Scientist: The surface this nanobody covers on its target, an ArsR family transcriptional regulator from a Thermoproteota archaeon, spans helices, strands and loops, mixing charged side chains with hydrophobic ones.

The target sequence is: MNTLEKLIASTARIKILKILSKQPDMRMKDFLRKFGGKSSEAYRNLARFEKAGVITTEYGWDGNRKTRTVHLMVDRYRTQVLLRVIKILAEAENDEETLPEAKVFRR

The starting nanobody is: EVQLVESGGGLVQAGGSLRLSCVASGISVSGRAFAWYRQPPGNERDWVATISLLGIVYADSVKGRFTVSRDNAKNTLYLQMNSLEPEDTATYYCWDYSLKIWGQGTLVTVSS

Co-folded model of the target and the binder:
Amino acid sequence: MNTLEKLIASTARIKILKILSKQPDMRMKDFLRKFGGKSSEAYRNLARFEKAGVITTEYGWDGNRKTRTVHLMVDRYRTQVLLRVIKILAEAENDEETLPEAKVFRR
Amino acid sequence: EVQLVESGGGLVQAGGSLRLSCVASGISVSGRAFAWYRQPPGNERDWVATISLLGIVYADSVKGRFTVSRDNAKNTLYLQMNSLEPEDTATYYCWDYSLKIWGQGTLVTVSS
Repeated sequence: MNTLEKLIASTARIKILKILSKQPDMRMKDFLRKFGGKSSEAYRNLARFEKAGVITTEYGWDGNRKTRTVHLMVDRYRTQVLLRVIKILAEAENDEETLPEAKVFRR
Repeated sequence: EVQLVESGGGLVQAGGSLRLSCVASGISVSGRAFAWYRQPPGNERDWVATISLLGIVYADSVKGRFTVSRDNAKNTLYLQMNSLEPEDTATYYCWDYSLKIWGQGTLVTVSS
């Protein structure tokens, strides 16, 4: 499998893409809450996306408090492709049985 | 030198409107991904909206009230803020995804 196929070969990674597609920037604590599972699973999968350039994490400060933020890198082609795949899958779910004929023939 | 300069902030009463501008120099706003963020006094910087080739996505707290647009001829991004609430009080920043650069910010104060 190529890099993109590997990134979407997991229900956890698909969930991450869905969360970030709705809110491409969020605090790590808010991301972990939305993800819901074990923090170790979330961190492991974010690391895969970060290695592929699909996300970045940044540290900052809010007064004396250290903060950590997750960014979906929407300027990267790889990220744009993944978001289109998520959108197409959501559209197909709404139709339940068929894709428009033109979409079926695009490769 | 690449710069993002925000303007249009000020004091407005609840229910009012403001339009913020982010003027870019050294880069084109056309076809590039940008975000609006805001930092309430004493709080973390929060994401507001993102504009990219894929469209525009808004934070739930501003959906229906805020609109992002760009004017390629003026090399400017806009944030139209309507139905402002005291909770919208913050310094507003624009951010470029590719270069990871921030503007200096513009203060919006919404009084009740």

Colleague: All structures and binding outcomes here come from computation, not measurement. Numbering is sequential along each chain, with no antibody scheme. Each candidate edits the binder and is compared with the baseline, the best design so far.

Scientist: Take Leu54Ile. This CDR2 leucine rests against the target's helical Gln80, Leu83 and Arg84.

Colleague: Predicted affinity is about the same, so leucine stays. Isoleucine keeps Gln80 and Leu83 but loses Arg84, while the binder's Ala33 picks up target Val74. The similar hydrophobic side chains seem interchangeable in this setting.

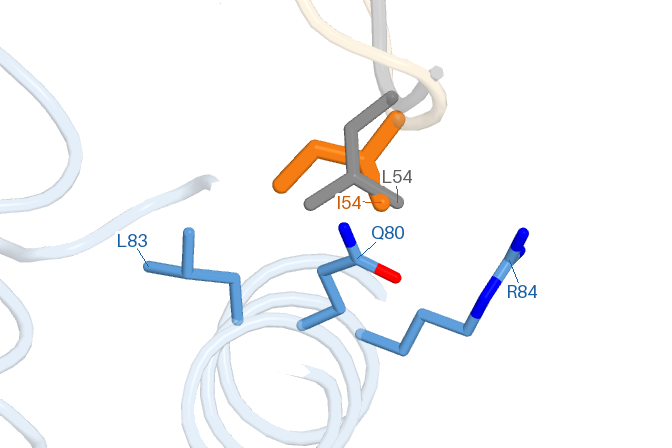
Leu54Ile beside Gln80, Leu83 and Arg84, with the old side chain gray, the new one orange and target residues blue. Throughout, dashed lines are the polar contacts of just the one model drawn; the text counts only contacts that most of the models share.

Scientist: What about its neighbor, with Leu53Ala? That leucine has no lasting contact with the target.

Colleague: The edit is predicted to improve binding and enters the baseline. Alanine only grazes target Gln80, and the binder's Glu44 loses target Thr67. Shedding unused bulk may let CDR2 settle more comfortably.

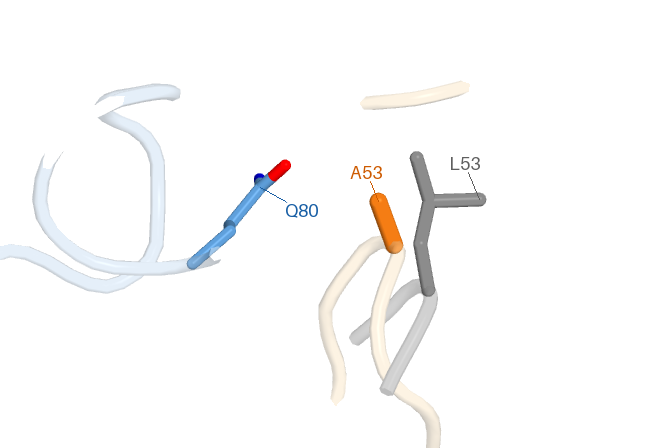
Leu53Ala with target Gln80.

Scientist: Thr50 in CDR2 brushes the target's Pro24, Asp25 and Val74. How does Thr50Ser fare?

Colleague: Predicted affinity is essentially unchanged, and threonine stays. Serine brushes only Pro24, so the missing methyl group apparently contributes little here.

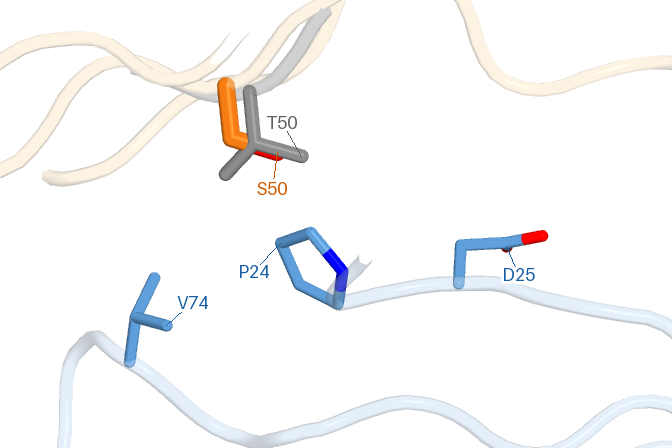
Thr50Ser with target Pro24, Asp25 and Val74.

Scientist: Consider Ala53Gly/Leu54Trp/Tyr97Asp. Ala53 and Leu54 meet the target's Gln80 helix, while Tyr97 in CDR3 hydrogen-bonds to target Asp25 and lies against Val74 and Asp75.

Colleague: Predicted affinity is far lower, and no reliable binding arrangement emerges. Replacing an aromatic ring with a negative charge near target aspartates could be costly, but the glycine or bulky tryptophan may share the blame.

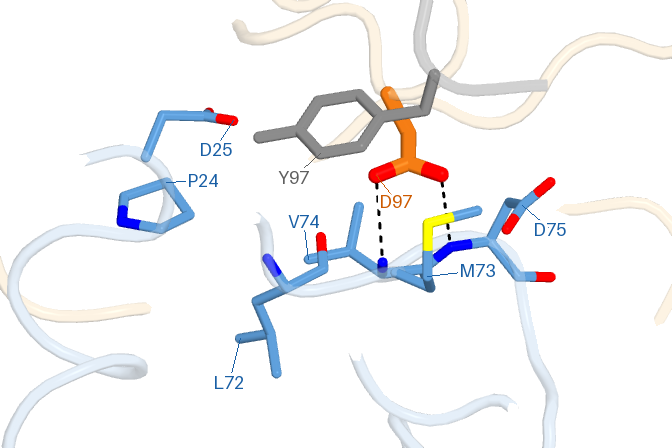
Tyr97Asp with target Pro24, Asp25, Val74 and Asp75.

Scientist: And Ala53Leu/Leu54Val/Lys100Arg? Ala53 grazes target Gln80, Leu54 contacts Gln80 and Leu83, and Lys100 in CDR3 leans on target Thr56.

Colleague: Predicted affinity holds level, so the baseline stands. Leu53 skims Gln80 and Arg84, Val54 keeps the old contacts, and Arg100 forms a salt bridge with target Glu58. Since alanine outranks leucine at 53, that reversal might mask a benefit from the other edits.

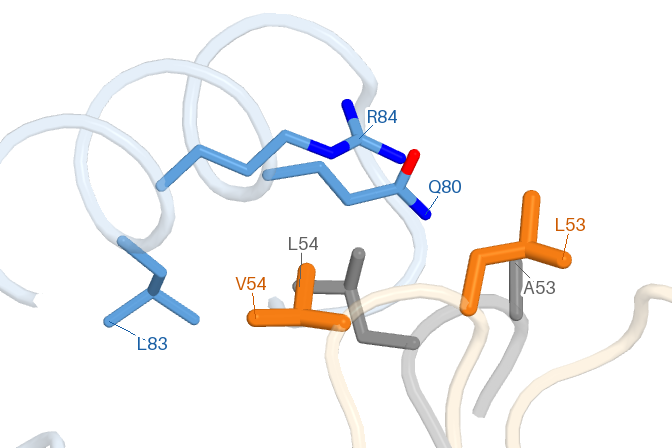
Leu54Val and Ala53Leu with target Gln80, Leu83 and Arg84.

Scientist: Ser52 in CDR2 sits against the target's Val74. What does Ser52Arg do?

Colleague: It is predicted to impair binding severely, leaving the complex without a dependable geometry. A long, charged side chain probably cannot fit where serine nestles against the hydrophobic valine.

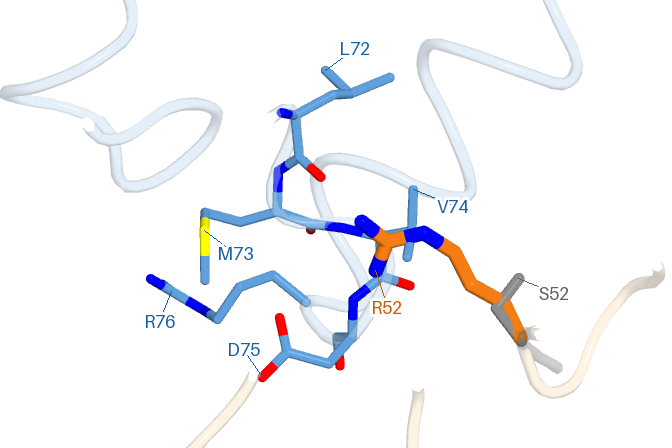
Ser52Arg laid onto the earlier design's pose, with target Met73, Val74, Asp75 and Arg76.

Scientist: How about Ala33Val/Val57Thr/Tyr97Arg? Ala33 in CDR1 contacts target Asp75, Val57 in CDR2 skims target Ser21, Lys22 and Pro24, and Tyr97 engages Asp25, Val74 and Asp75.

Colleague: Predicted affinity is lower, and the binder shifts. Val33 loses contact, Thr57 grazes Val74, and Arg97 moves to target His71 and Met73. The binder's Tyr37, Thr50 and Trp95 gain contacts, but its Glu44 loses a salt bridge to target Arg27 and its Trp47 leaves Asp25. The new placement seems a poorer fit, though no single edit can be blamed.

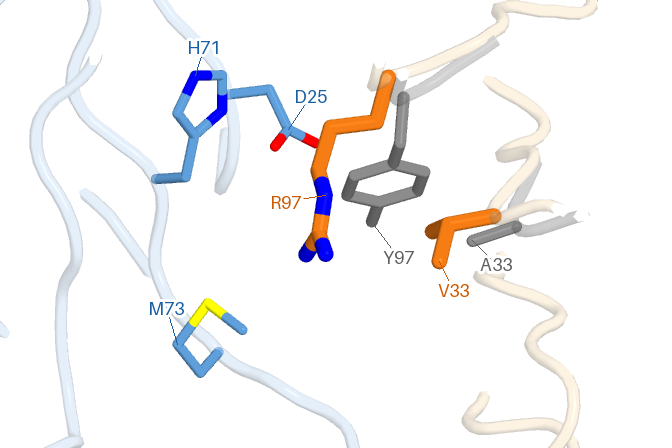
Tyr97Arg and Ala33Val with target Asp25, His71 and Met73, the old binder laid onto the new pose.

Scientist: Ser52Gln puts a neutral, polar side chain where serine meets target Val74. What happens?

Colleague: This is predicted to impair binding. Glutamine still contacts Val74, so the contacts alone don't explain the drop, though its extra length may crowd the site.

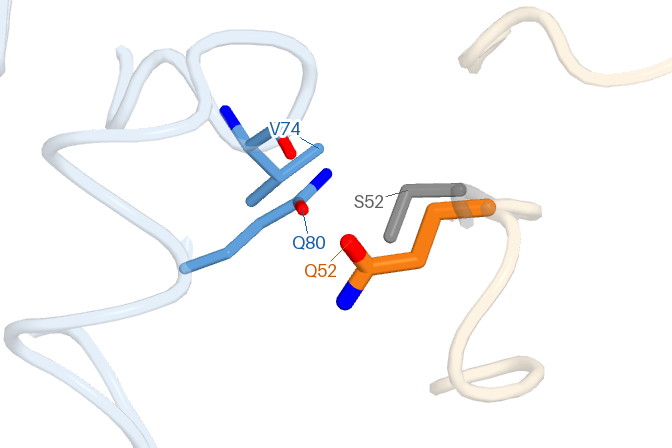
Ser52Gln with target Val74 and Gln80.

Scientist: And Ser52Met, offering that same valine a hydrophobic partner?

Colleague: Predicted affinity is lower here too. Methionine reaches both Val74 and Leu83, but the binder's Trp47 trades target Asp25 for Lys22, and its Lys100 leaves Thr56. With charged, polar and hydrophobic replacements all falling behind serine, size is the likely problem.

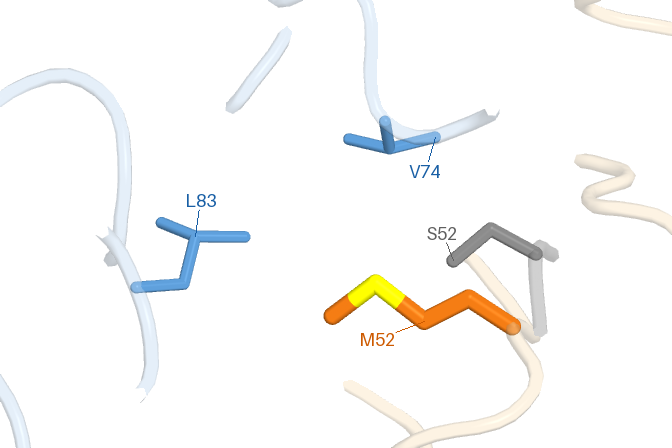
Ser52Met with target Val74 and Leu83.

Scientist: What of Tyr97Ala alone? The tyrosine hydrogen-bonds to target Asp25 and covers Val74 and Asp75.

Colleague: Predicted affinity is lower, and the binder's placement becomes uncertain. Alanine has neither the ring nor the hydroxyl, which suggests that tyrosine helps anchor the binder across these two stretches of the target.

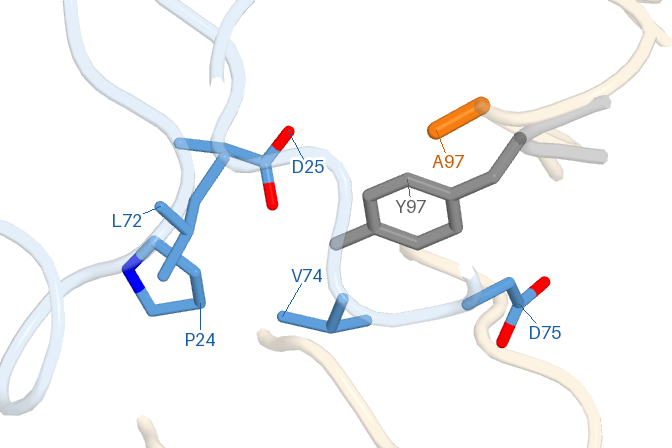
Tyr97Ala with target Pro24, Asp25, Val74 and Asp75.

Scientist: Take Ala53Gly/Val57Pro/Tyr97Pro. Ala53 lightly meets target Gln80, Val57 skims Ser21, Lys22 and Pro24, and Tyr97 spans Asp25, Val74 and Asp75.

Colleague: Together they are predicted to impair binding greatly, with no trustworthy complex. Losing the tyrosine probably contributes, and the prolines and glycine could also reshape the loops.

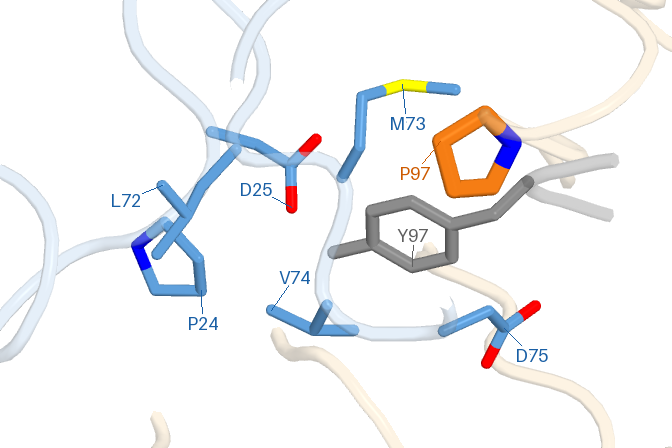
Tyr97Pro with target Pro24, Asp25, Val74 and Asp75.

Scientist: What about Phe34Leu/Leu54Val/Leu99Glu? Leu54 contacts target Gln80 and Leu83, while Phe34 in CDR1 and Leu99 in CDR3 have no persistent target partner.

Colleague: Predicted affinity is higher, and all three edits join the baseline. Val54 adds Arg84, while Leu34 and Glu99 stay off the target. The binder's Ser52 loses Val74 and its Lys100 loses Thr56. Compact valine may suit the helix, but the other edits could act through loop shape or charge, so the credit is unassigned.

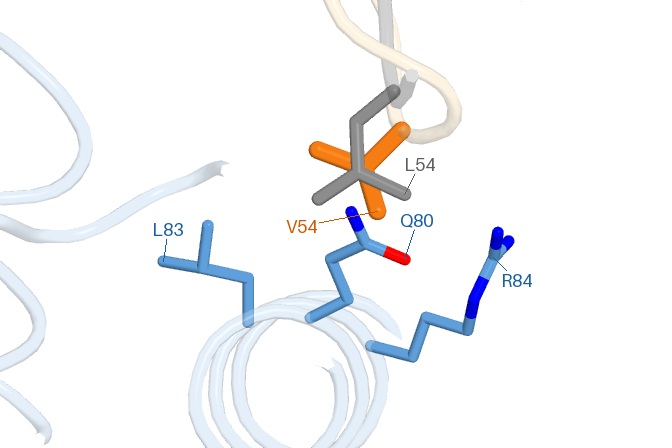
Leu54Val with target Gln80, Leu83 and Arg84.

Scientist: Consider Ala53Gln/Val54Gln/Trp95Gln. Ala53 brushes target Gln80 and Arg84, Val54 lies against both and Leu83, and Trp95 in CDR3 makes no regular target contact.

Colleague: Predicted affinity is much lower, and no convincing binding mode remains. Polar glutamines may suit the patch around Leu83 poorly, or the tryptophan may support the binder's own structure. This candidate cannot separate those possibilities.

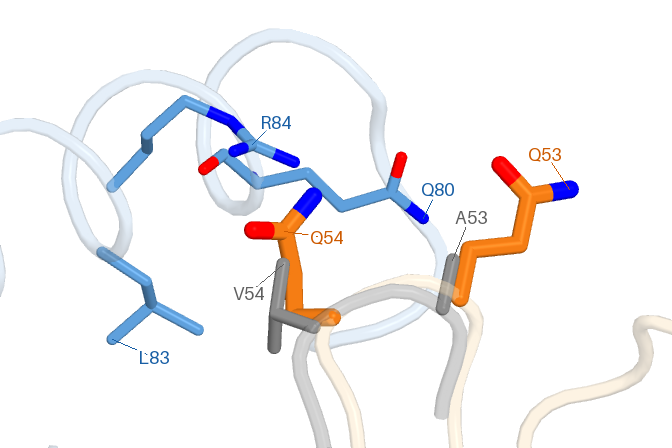
Val54Gln and Ala53Gln with target Gln80, Leu83 and Arg84.

Scientist: And Thr50Lys/Tyr58Ser/Tyr97Val? Thr50 grazes target Pro24 and Val74, Tyr58 in CDR2 grazes target Lys22, and Tyr97 rests on Val74 and Asp75.

Colleague: The combination is predicted to impair binding sharply, and the binder finds no well-defined position. Tyr97 is gone again, and lysine may be too long and charged for the space by Pro24 and Val74. The serine's role is unclear.

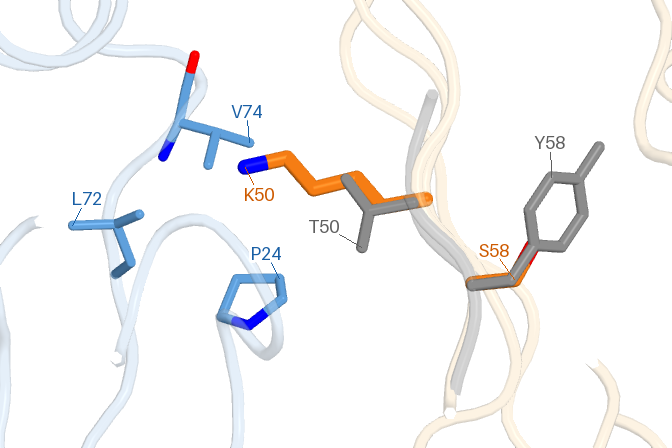
Thr50Lys and Tyr58Ser laid onto the earlier design's pose, with target Pro24, Leu72 and Val74.

Scientist: How does Tyr58Trp do, given that the tyrosine only skims target Lys22?

Colleague: Predicted affinity is lower. Tryptophan skims Lys22 too, and the binder's Ser52 regains Val74, so the contacts offer no explanation.

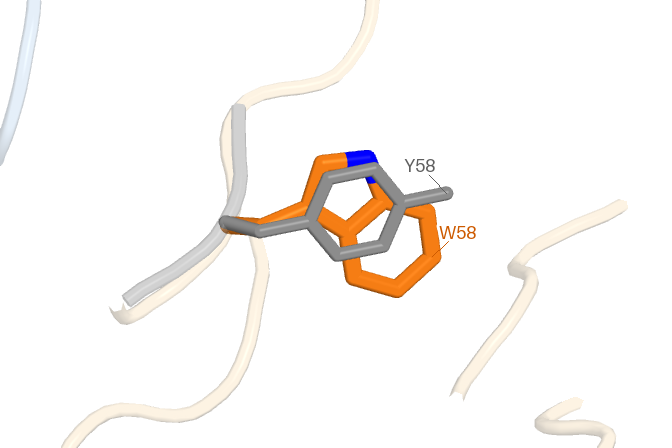
Tyr58Trp, with no target residue close enough to be drawn.

Scientist: Val54 contacts the target's Gln80, Leu83 and Arg84. What about Val54Ile?

Colleague: It is predicted to impair binding. Isoleucine keeps Gln80 and Leu83 but loses Arg84. It also loses Arg84 when replacing leucine, at no evident cost, so that contact cannot be the whole story. The smaller valine may simply fit this baseline better.

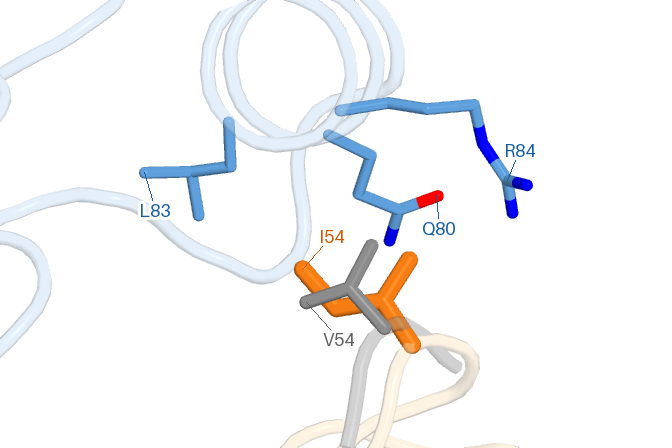
Val54Ile with target Gln80, Leu83 and Arg84.

Scientist: In this baseline, Lys100 just brushes target Met73. What does Lys100Arg do by itself?

Colleague: Predicted affinity is higher, and arginine is carried forward. It forms a salt bridge with Glu58 on a target strand, and the binder's Thr50 settles against Val74. Arginine's reach and broad charged tip probably suit that carboxylate.

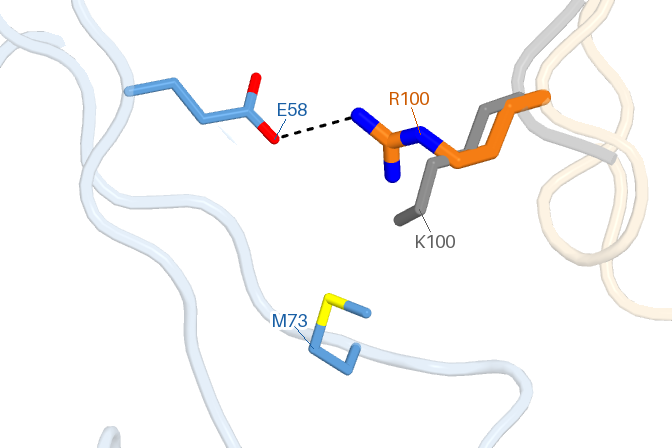
Lys100Arg with target Glu58 and Met73.

Scientist: Take Gly31Asn/Val57Ser/Arg100Lys. Gly31 in CDR1 has no stable target contact, Val57 rests on target Pro24, and Arg100 pairs with Glu58.

Colleague: Predicted affinity is far lower. Asn31 stays off the target and Ser57 only grazes Pro24. The binder's Thr50 loses Val74 and its Val54 loses Leu83, although its Glu44 and Ser52 gain contacts. Lys100 still bridges to Glu58, hydrogen-bonds to Thr56 and touches Met73, so a salt bridge alone is not enough. Weaker hydrophobic packing is a plausible cause, but the edits aren't separable.

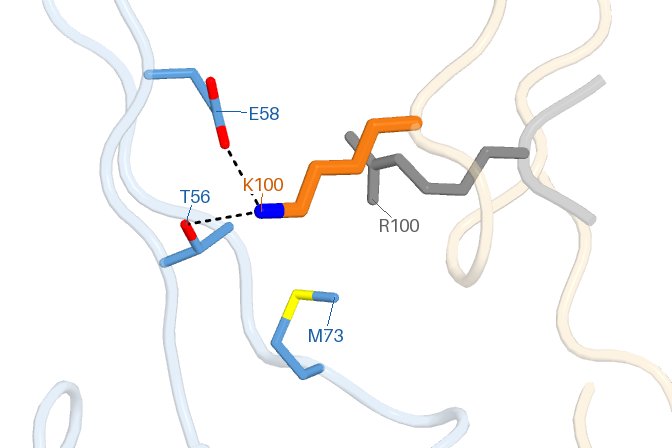
Arg100Lys with target Thr56, Glu58 and Met73.

Scientist: Ala53 lightly touches the target's Gln80 and Arg84. How does Ala53Trp fare?

Colleague: The edit is predicted to impair binding, even though tryptophan presses against both residues and hydrogen-bonds to Gln80. As with leucine here, bulk may cost more than any added contact repays.

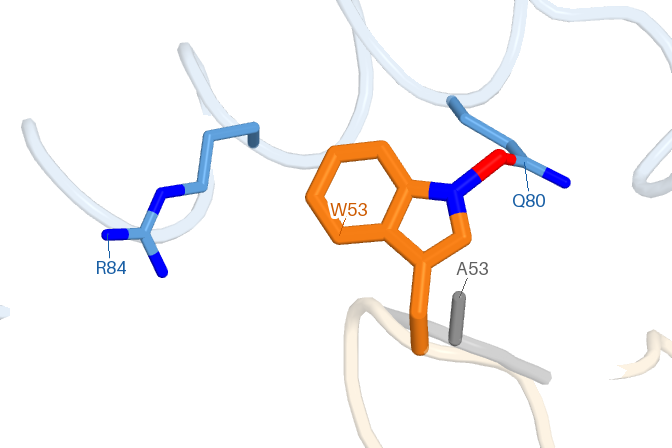
Ala53Trp with target Gln80 and Arg84.

Scientist: Which design comes out best overall?

Colleague: The one carrying Phe34Leu/Leu53Ala/Leu54Val/Leu99Glu/Lys100Arg. Its predicted affinity is far higher than the starting nanobody's, though the modelled interface is only moderately confident.

Its sequence is: EVQLVESGGGLVQAGGSLRLSCVASGISVSGRALAWYRQPPGNERDWVATISAVGIVYADSVKGRFTVSRDNAKNTLYLQMNSLEPEDTATYYCWDYSERIWGQGTLVTVSS

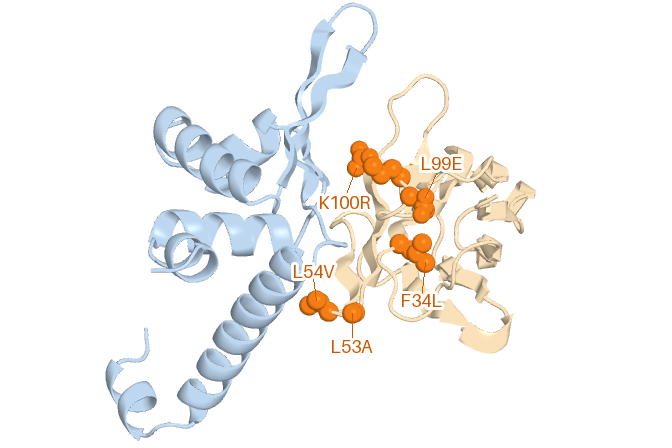
The whole final complex, with the target pale blue, the binder pale orange and side chains that differ from the start as orange spheres.

Scientist: So what does this target want from a binder?

Colleague: The predictions favor tyrosine at binder position 97, lying over target Val74 and Asp75 alongside the binder's Ala33. They favor compact, hydrophobic valine at 54, against Gln80, Leu83 and Arg84 with a backbone hydrogen bond to Lys87, and arginine at 100, paired with Glu58. Small residues do best at 52 and 53. The binder's Thr50 meets Val74, though serine scores similarly in an earlier baseline, and its Val57 meets Pro24.

The framework also takes part, although no edit probes it. Its Tyr37 hydrogen-bonds to target Asp25, its Trp47 covers Gln23, Pro24 and Asp25, and its Glu44 pairs with Arg27 despite the like charge of nearby Asp62.

The predictions argue against replacing Tyr97, enlarging residues 52 or 53, or putting tryptophan at 58. On this surface, they favor side chains that fit the available room over larger ones that merely touch more of the target.